Client: My target is endoribonuclease YbeY from Rhodospirillaceae: MHKTTIEVKVDYNKWYGASSEIVEVCKETILTVLNSELTPIISPSDQISILLTTDEQMGRLNKCYRGKNKPTNVLSFASGLKKVKDIPVFLGDIALGYSIALEESIKADIPFIDHIQHLLIHGCLHILGFDHENDIEAKKMENIEINILKNLGINNPYRTLLPT

My starting minibinder is: DDDDDDDDDDELMKYFKERQELLKQIQKALEKLEDNGDDDDDEEIRKEALKLWKELIRLSFLFFVLLAEISSRR

Predicted starting complex, target first:
Amino acid sequence: MHKTTIEVKVDYNKWYGASSEIVEVCKETILTVLNSELTPIISPSDQISILLTTDEQMGRLNKCYRGKNKPTNVLSFASGLKKVKDIPVFLGDIALGYSIALEESIKADIPFIDHIQHLLIHGCLHILGFDHENDIEAKKMENIEINILKNLGINNPYRTLLPT
Amino acid sequence: DDDDDDDDDDELMKYFKERQELLKQIQKALEKLEDNGDDDDDEEIRKEALKLWKELIRLSFLFFVLLAEISSRR
């Protein structure tokens, strides 16, 4: 059993329409990232927080945190704390916006719950220090996402054809 | 936009600024602990780091409360 504390807050009831077990889905998804051989080894007592919220709140968070006046699908608030022996580390926060994420899943013709899990994986990798500032890092991060999604039984989203 | 929206944005900015300051304090305490805990100074530094850690958790919890309050005002 994974001991990392994963706290999930849902401040928009429609998230439960994606799954009545959305909180457990979030926890399972993050644990799959943290237990992957492709990601850094974590301490059992480390902590991640997840917020499932509205596009309006994502817009406020994006404005205040990144200075951008637009809603976004996912935000990651990495703590930047270095690991020290025997001290638990707060790794960071992940926030998801409901309507943008739903619209993306519909446009890509994939199950909403699968898209939510992909966004969580993406945000978690950013908290763990992965980035896509250049082509090498982007490909590495993408390959890790694909691997983790497969462990969850989710098709590779990067092979999706979008002709329309 | 009305006055309430501006106040909400200011509160979020204050929260993020306080969060950044607290993270810096925690990082400094954690760096001191890398020296291995053999003396009283190390024990006191460990206590400070755990205290700051608990404050960060409390601040994150208040963040969710603040967001819920902003949503209900609409």

Consultant: Every structure and binding outcome here comes from prediction, not measurement.

Client: Would L to M at position 30 and E to L at position 34 make the binder better?

Consultant: Probably not; it looks unchanged. Both mutations lie in the binder's first helix. Neither the start nor this candidate docks convincingly, so there are no contacts to compare. The start remains the working design.

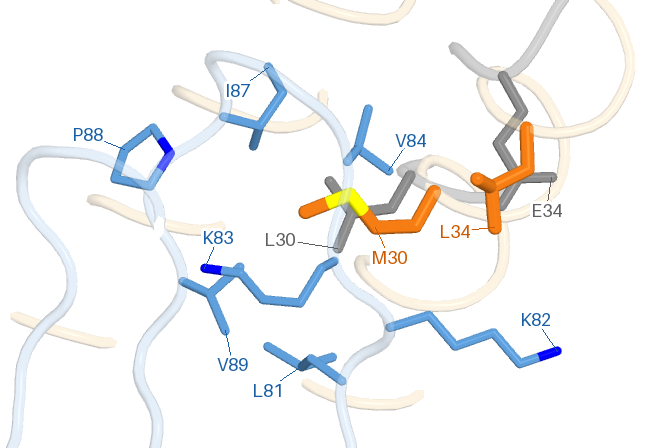
Binder positions 30 and 34 (L to M, E to L) with target L81, K82 and V84; old side chains are gray, new ones orange, target residues blue. Dashes in these pictures mark polar contacts in a single prediction; the text follows the consensus of the predictions, so the two can differ.

Client: Do D to S at position 1 and M to R at position 13 reduce affinity?

Consultant: No, predicted affinity rises, and this becomes the working design. A credible pose appears, with binder R13, in the first helix, against target C64. But R13 also approaches the like-charged target K63, and terminal S1 makes no lasting contact, so the gain is hard to explain.

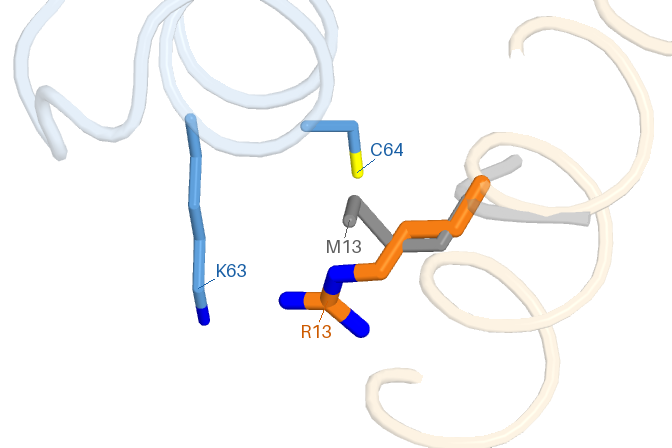
M to R at position 13, with target K63 and C64.

Client: Can I order L to I at position 12 and F to Y at position 64 without losing binding?

Consultant: Yes, binding is predicted to improve, so both carry forward. Binder I12 keeps target R60 and C64 but leaves L61. In the second helix, Y64 keeps target L51, gives up K9 and S49, and hydrogen-bonds to D93, a good partner for its hydroxyl. Neither mutation can be credited alone.

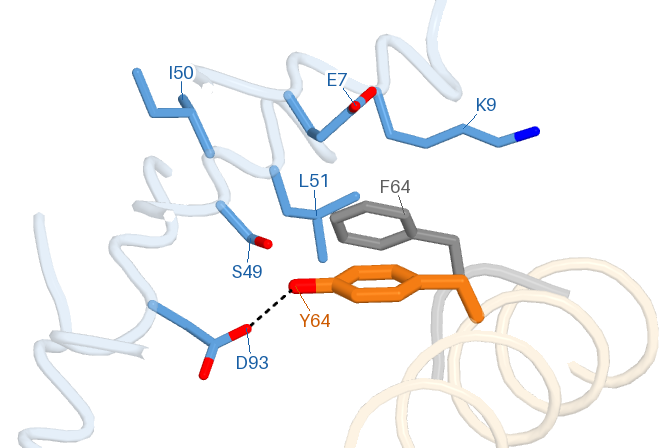
F to Y at position 64, with target K9, S49, L51 and D93.

Client: Would D to G at position 9 and F to A at position 16 improve it?

Consultant: Probably not; it looks far worse, with no reliable pose. In the working design, binder D9 forms a salt bridge with target K63, and F16 nestles against target L61, Y65 and F77. Glycine removes the charge, and alanine is probably too small for that hydrophobic patch.

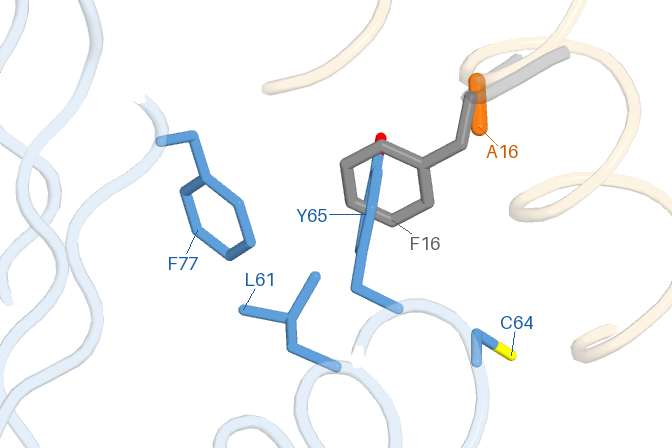
F to A at position 16, with target L61, C64, Y65 and F77.

Client: Do D to E at position 9 and L to F at position 67 reduce affinity?

Consultant: Yes, predicted affinity falls. Binder E9 preserves the bridge to target K63. F67 still touches target Q57 and L61 and adds L51, but loses leucine's backbone hydrogen bond to Q57. Binder W53 also leaves target V89 and F90, so the bulkier ring may shift the second helix.

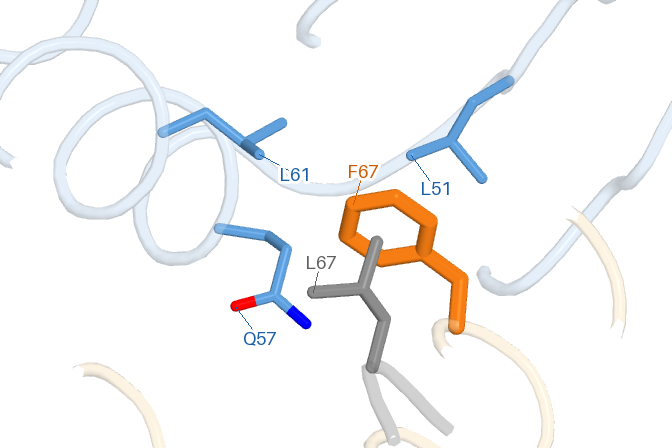
L to F at position 67, with target L51, Q57 and L61.

Client: Can I safely order R to L at position 19 and Y to N at position 64?

Consultant: No, predicted binding drops sharply, and the pose becomes uncertain. Binder R19 normally pairs with target D93 and hydrogen-bonds to F77's backbone; leucine can do neither. N64 lacks the ring that covers target L51. Either loss could be responsible.

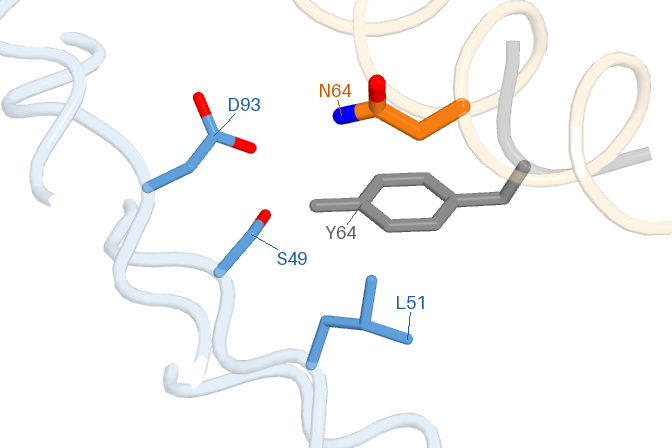
Y to N at position 64, overlaid on the working design's pose, with target S49, L51 and D93.

Client: Would D to Q at position 2 and R to I at position 13 help?

Consultant: Probably not; it looks unchanged, so the working design stays. Binder position 2 has no stable contact either way, and I13 rests against target C64 as arginine does. That contact apparently needs no positive charge.

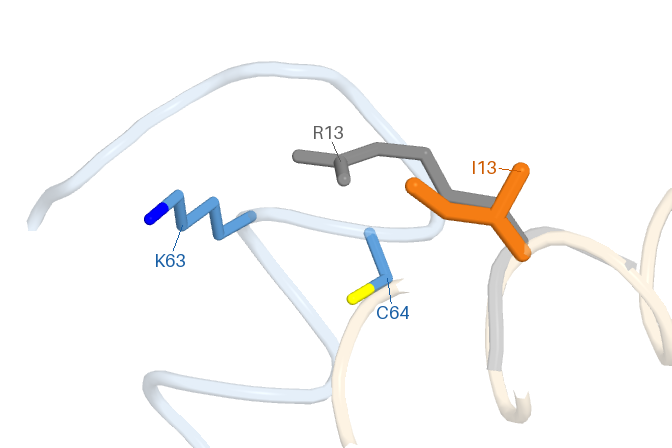
R to I at position 13, with target K63 and C64.

Client: Do E to D at position 31 and S to T at position 71 reduce affinity?

Consultant: No, modelled affinity increases, and this is the new working design. Binder D31 grazes target K82, where glutamate had no steady partner. T71, late in the second helix, keeps serine's hydrogen bond to target Q57 and adds bonding and packing with D11. Threonine's extra methyl may improve the fit, though the pair shares the credit.

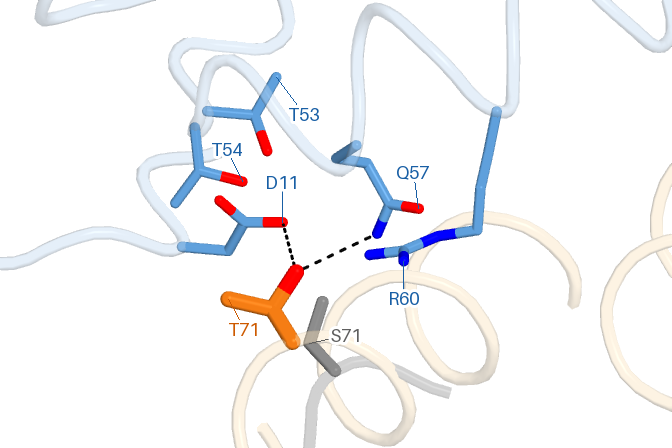
S to T at position 71, with target D11 and Q57.

Client: Can I order L to V at position 33 and W to N at position 53 without losing binding?

Consultant: Yes, predicted binding holds steady, though neither is adopted. Binder V33 keeps target V84 and adds I87. In the second helix, W53 spans target P88, V89 and F90, whereas N53 touches V89 and hydrogen-bonds to F90's backbone. A polar contact may offset the lost surface.

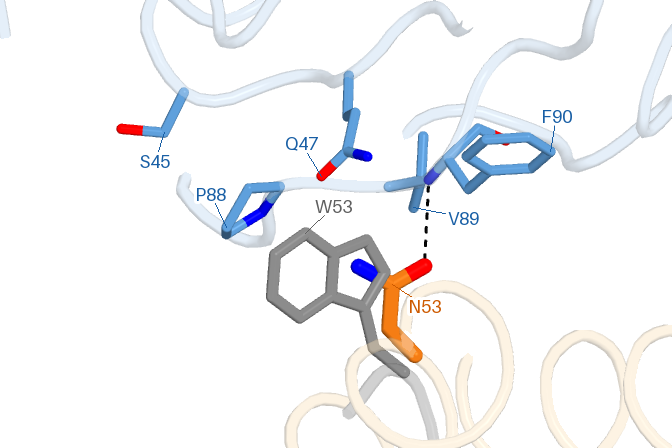
W to N at position 53, with target P88, V89 and F90.

Client: Would D to G at position 9 and L to N at position 30 make it better?

Consultant: Probably not; it looks about the same, and neither is kept. Binder G9 loses the bridge to target K63. N30 gives up leucine's packing with target L81, K82 and I87, keeps V84, and hydrogen-bonds to K82's backbone. Since G9 is tolerated here, removing F16 probably caused the earlier collapse.

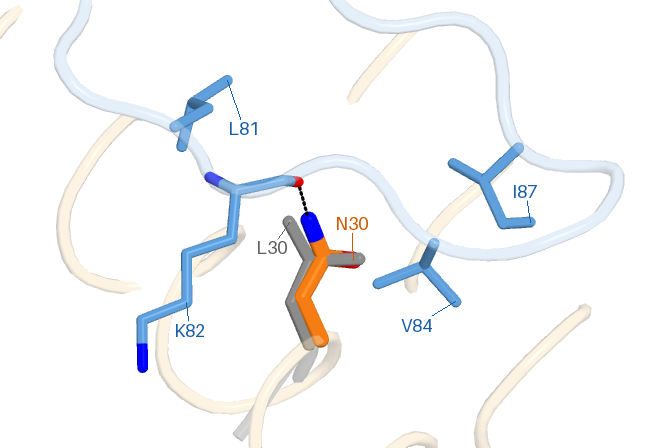
L to N at position 30, with target L81, K82, V84 and I87.

Client: Do L to A at position 56 and L to A at position 67 reduce affinity?

Consultant: Yes, predicted affinity falls steeply. Binder A56 no longer reaches target F90. A67 keeps the backbone bond to target Q57 but loses side-chain contact with Q57 and L61, and binder Y64's bond to target D93 disappears. Shortening both leucines probably leaves the second helix poorly seated.

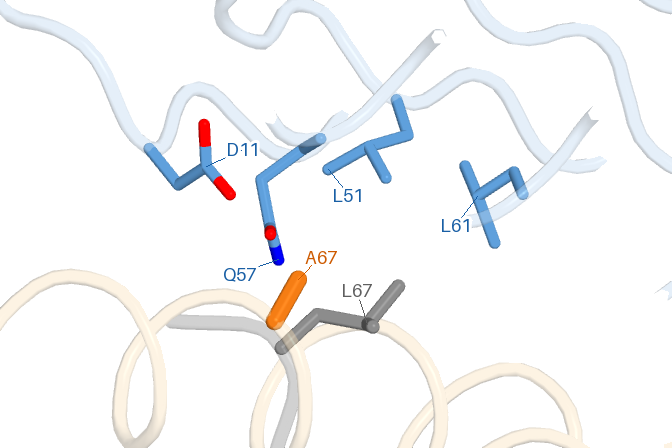
L to A at position 67, with target Q57 and L61.

Client: Can I order W to Y at position 53 and T to E at position 71 without worry?

Consultant: Yes, binding is expected to hold, but the working design stays. Binder Y53 covers the same target loop residues as tryptophan. E71 trades threonine's hydrogen bonds to target D11 and Q57 for one to T54 and a salt bridge with R60. This polar patch seems to offer alternative partners.

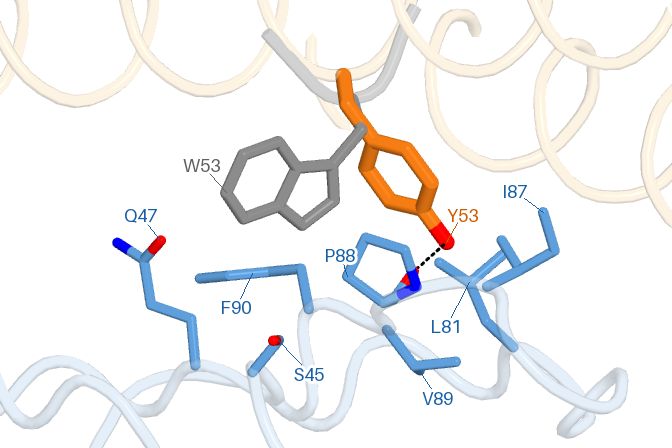
W to Y at position 53, with target P88, V89 and F90.

Client: Would I to R at position 12 and L to H at position 67 improve the binder?

Consultant: Probably not; it looks much worse, without a trustworthy pose. Binder I12 lies against target R60 and C64, so arginine there risks charge repulsion. H67 puts a polar ring where leucine meets target L61. Either could disrupt docking.

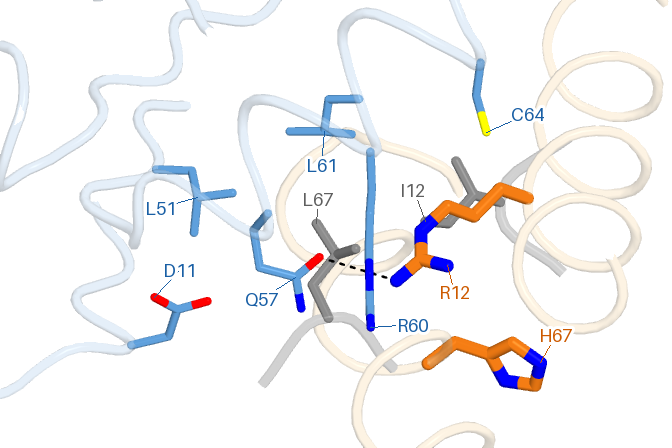
I to R at position 12 and L to H at position 67, with target Q57, R60, L61 and C64.

Client: Do R to K at position 46 and W to T at position 53 reduce affinity?

Consultant: No, predicted affinity is steady, and neither carries forward. In the second helix, binder K46 still touches target I87 but loses arginine's hydrogen bond to K85's backbone. T53 makes no persistent contact, suggesting that tryptophan's broad coverage of the target loop is dispensable.

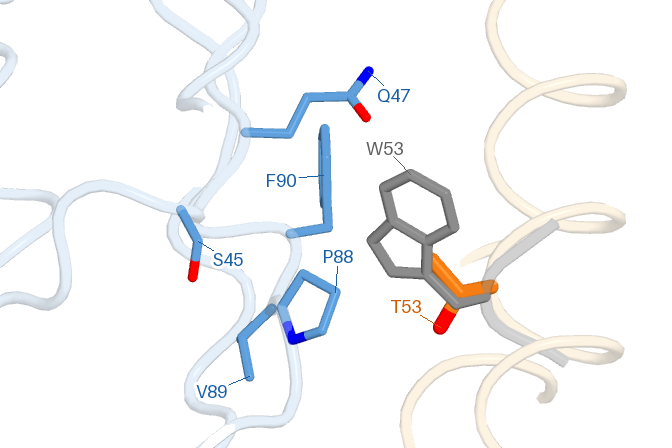
W to T at position 53, with target P88, V89 and F90.

Client: Can I safely order L to I at position 30 and I to P at position 70?

Consultant: No, predicted binding drops heavily. Binder I30 keeps leucine's partners except target I87. P70 loses isoleucine's contact with target R60, while binder L67 leaves target L61 and T71 leaves D11. Proline disrupts helical hydrogen bonding, and position 30 tolerates even asparagine, so P70 is the likelier cause.

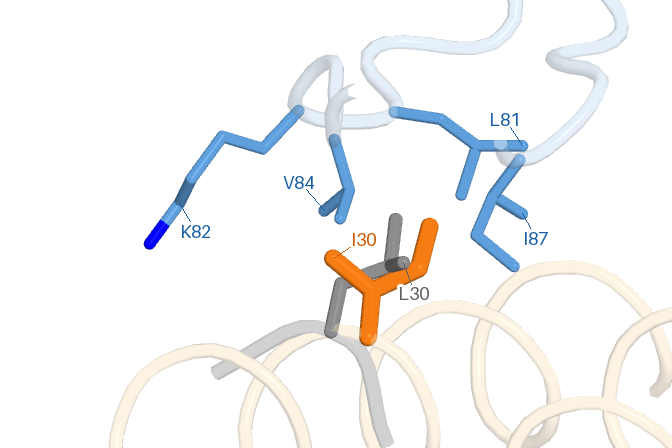
L to I at position 30, with target L81, K82, V84 and I87.

Client: Would W to N at position 53 and Y to F at position 64 make it better?

Consultant: Probably, yes, and both join the working design. Binder N53 again swaps broad packing for a bond to target F90's backbone. F64 loses the hydroxyl bond to target D93 but lies against K9, S49, I50, L51 and D93, while binder S60 now hydrogen-bonds to D93. N53 brings no gain in its earlier pairing, which points toward F64 without isolating it. Both rings feature in improvements, so the hydroxyl seems optional.

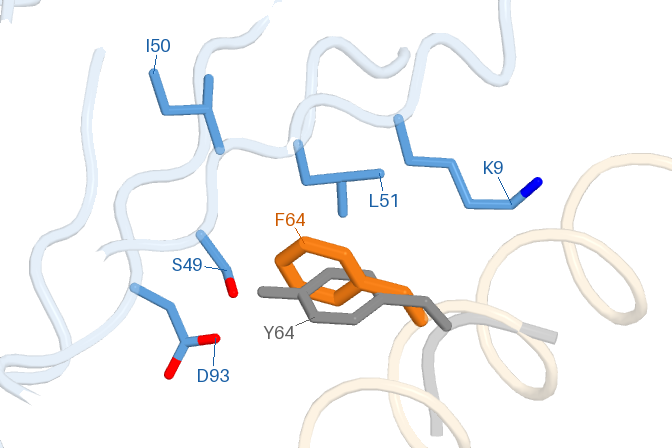
Y to F at position 64, with target K9, S49, I50, L51 and D93.

Client: Which design is best overall?

Consultant: That candidate, which has a confident modelled interface and is predicted to bind far better than the start: SDDDDDDDDDEIRKYFKERQELLKQIQKALDKLEDNGDDDDDEEIRKEALKLNKELIRLSFLFFVLLAEITSRR

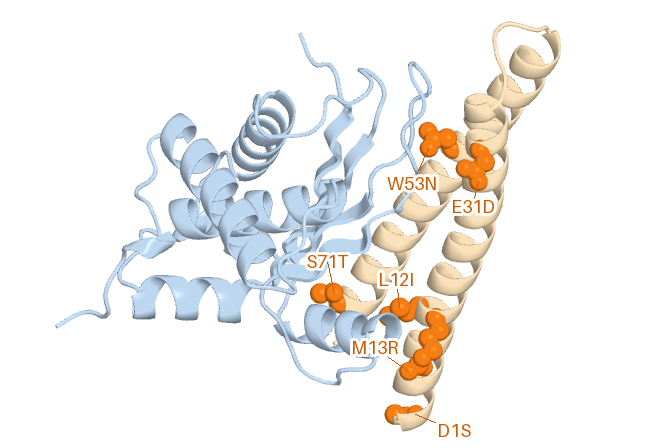
The final complex, target pale blue and binder pale orange, with side chains that differ from the start as orange spheres.

Client: What does this target want from a binder?

Consultant: The predictions favor two helices carrying well-fitted hydrophobic side chains: F16 against target L61, Y65 and F77, an aromatic at 64 over target L51, L67 beside target Q57 and L61, and L56 against target F90. Around these, they favor an aliphatic residue at 12, R19 paired with target D93, and a hydrogen-bonding residue at 71. Binder positions 9, 13, 30 and 53 look more forgiving.

They argue against alanine at 16, 56 or 67, rings at 67, arginine at 12, leucine at 19, asparagine at 64 and proline at 70. Because every mutation comes paired with another, these individual preferences remain inferences.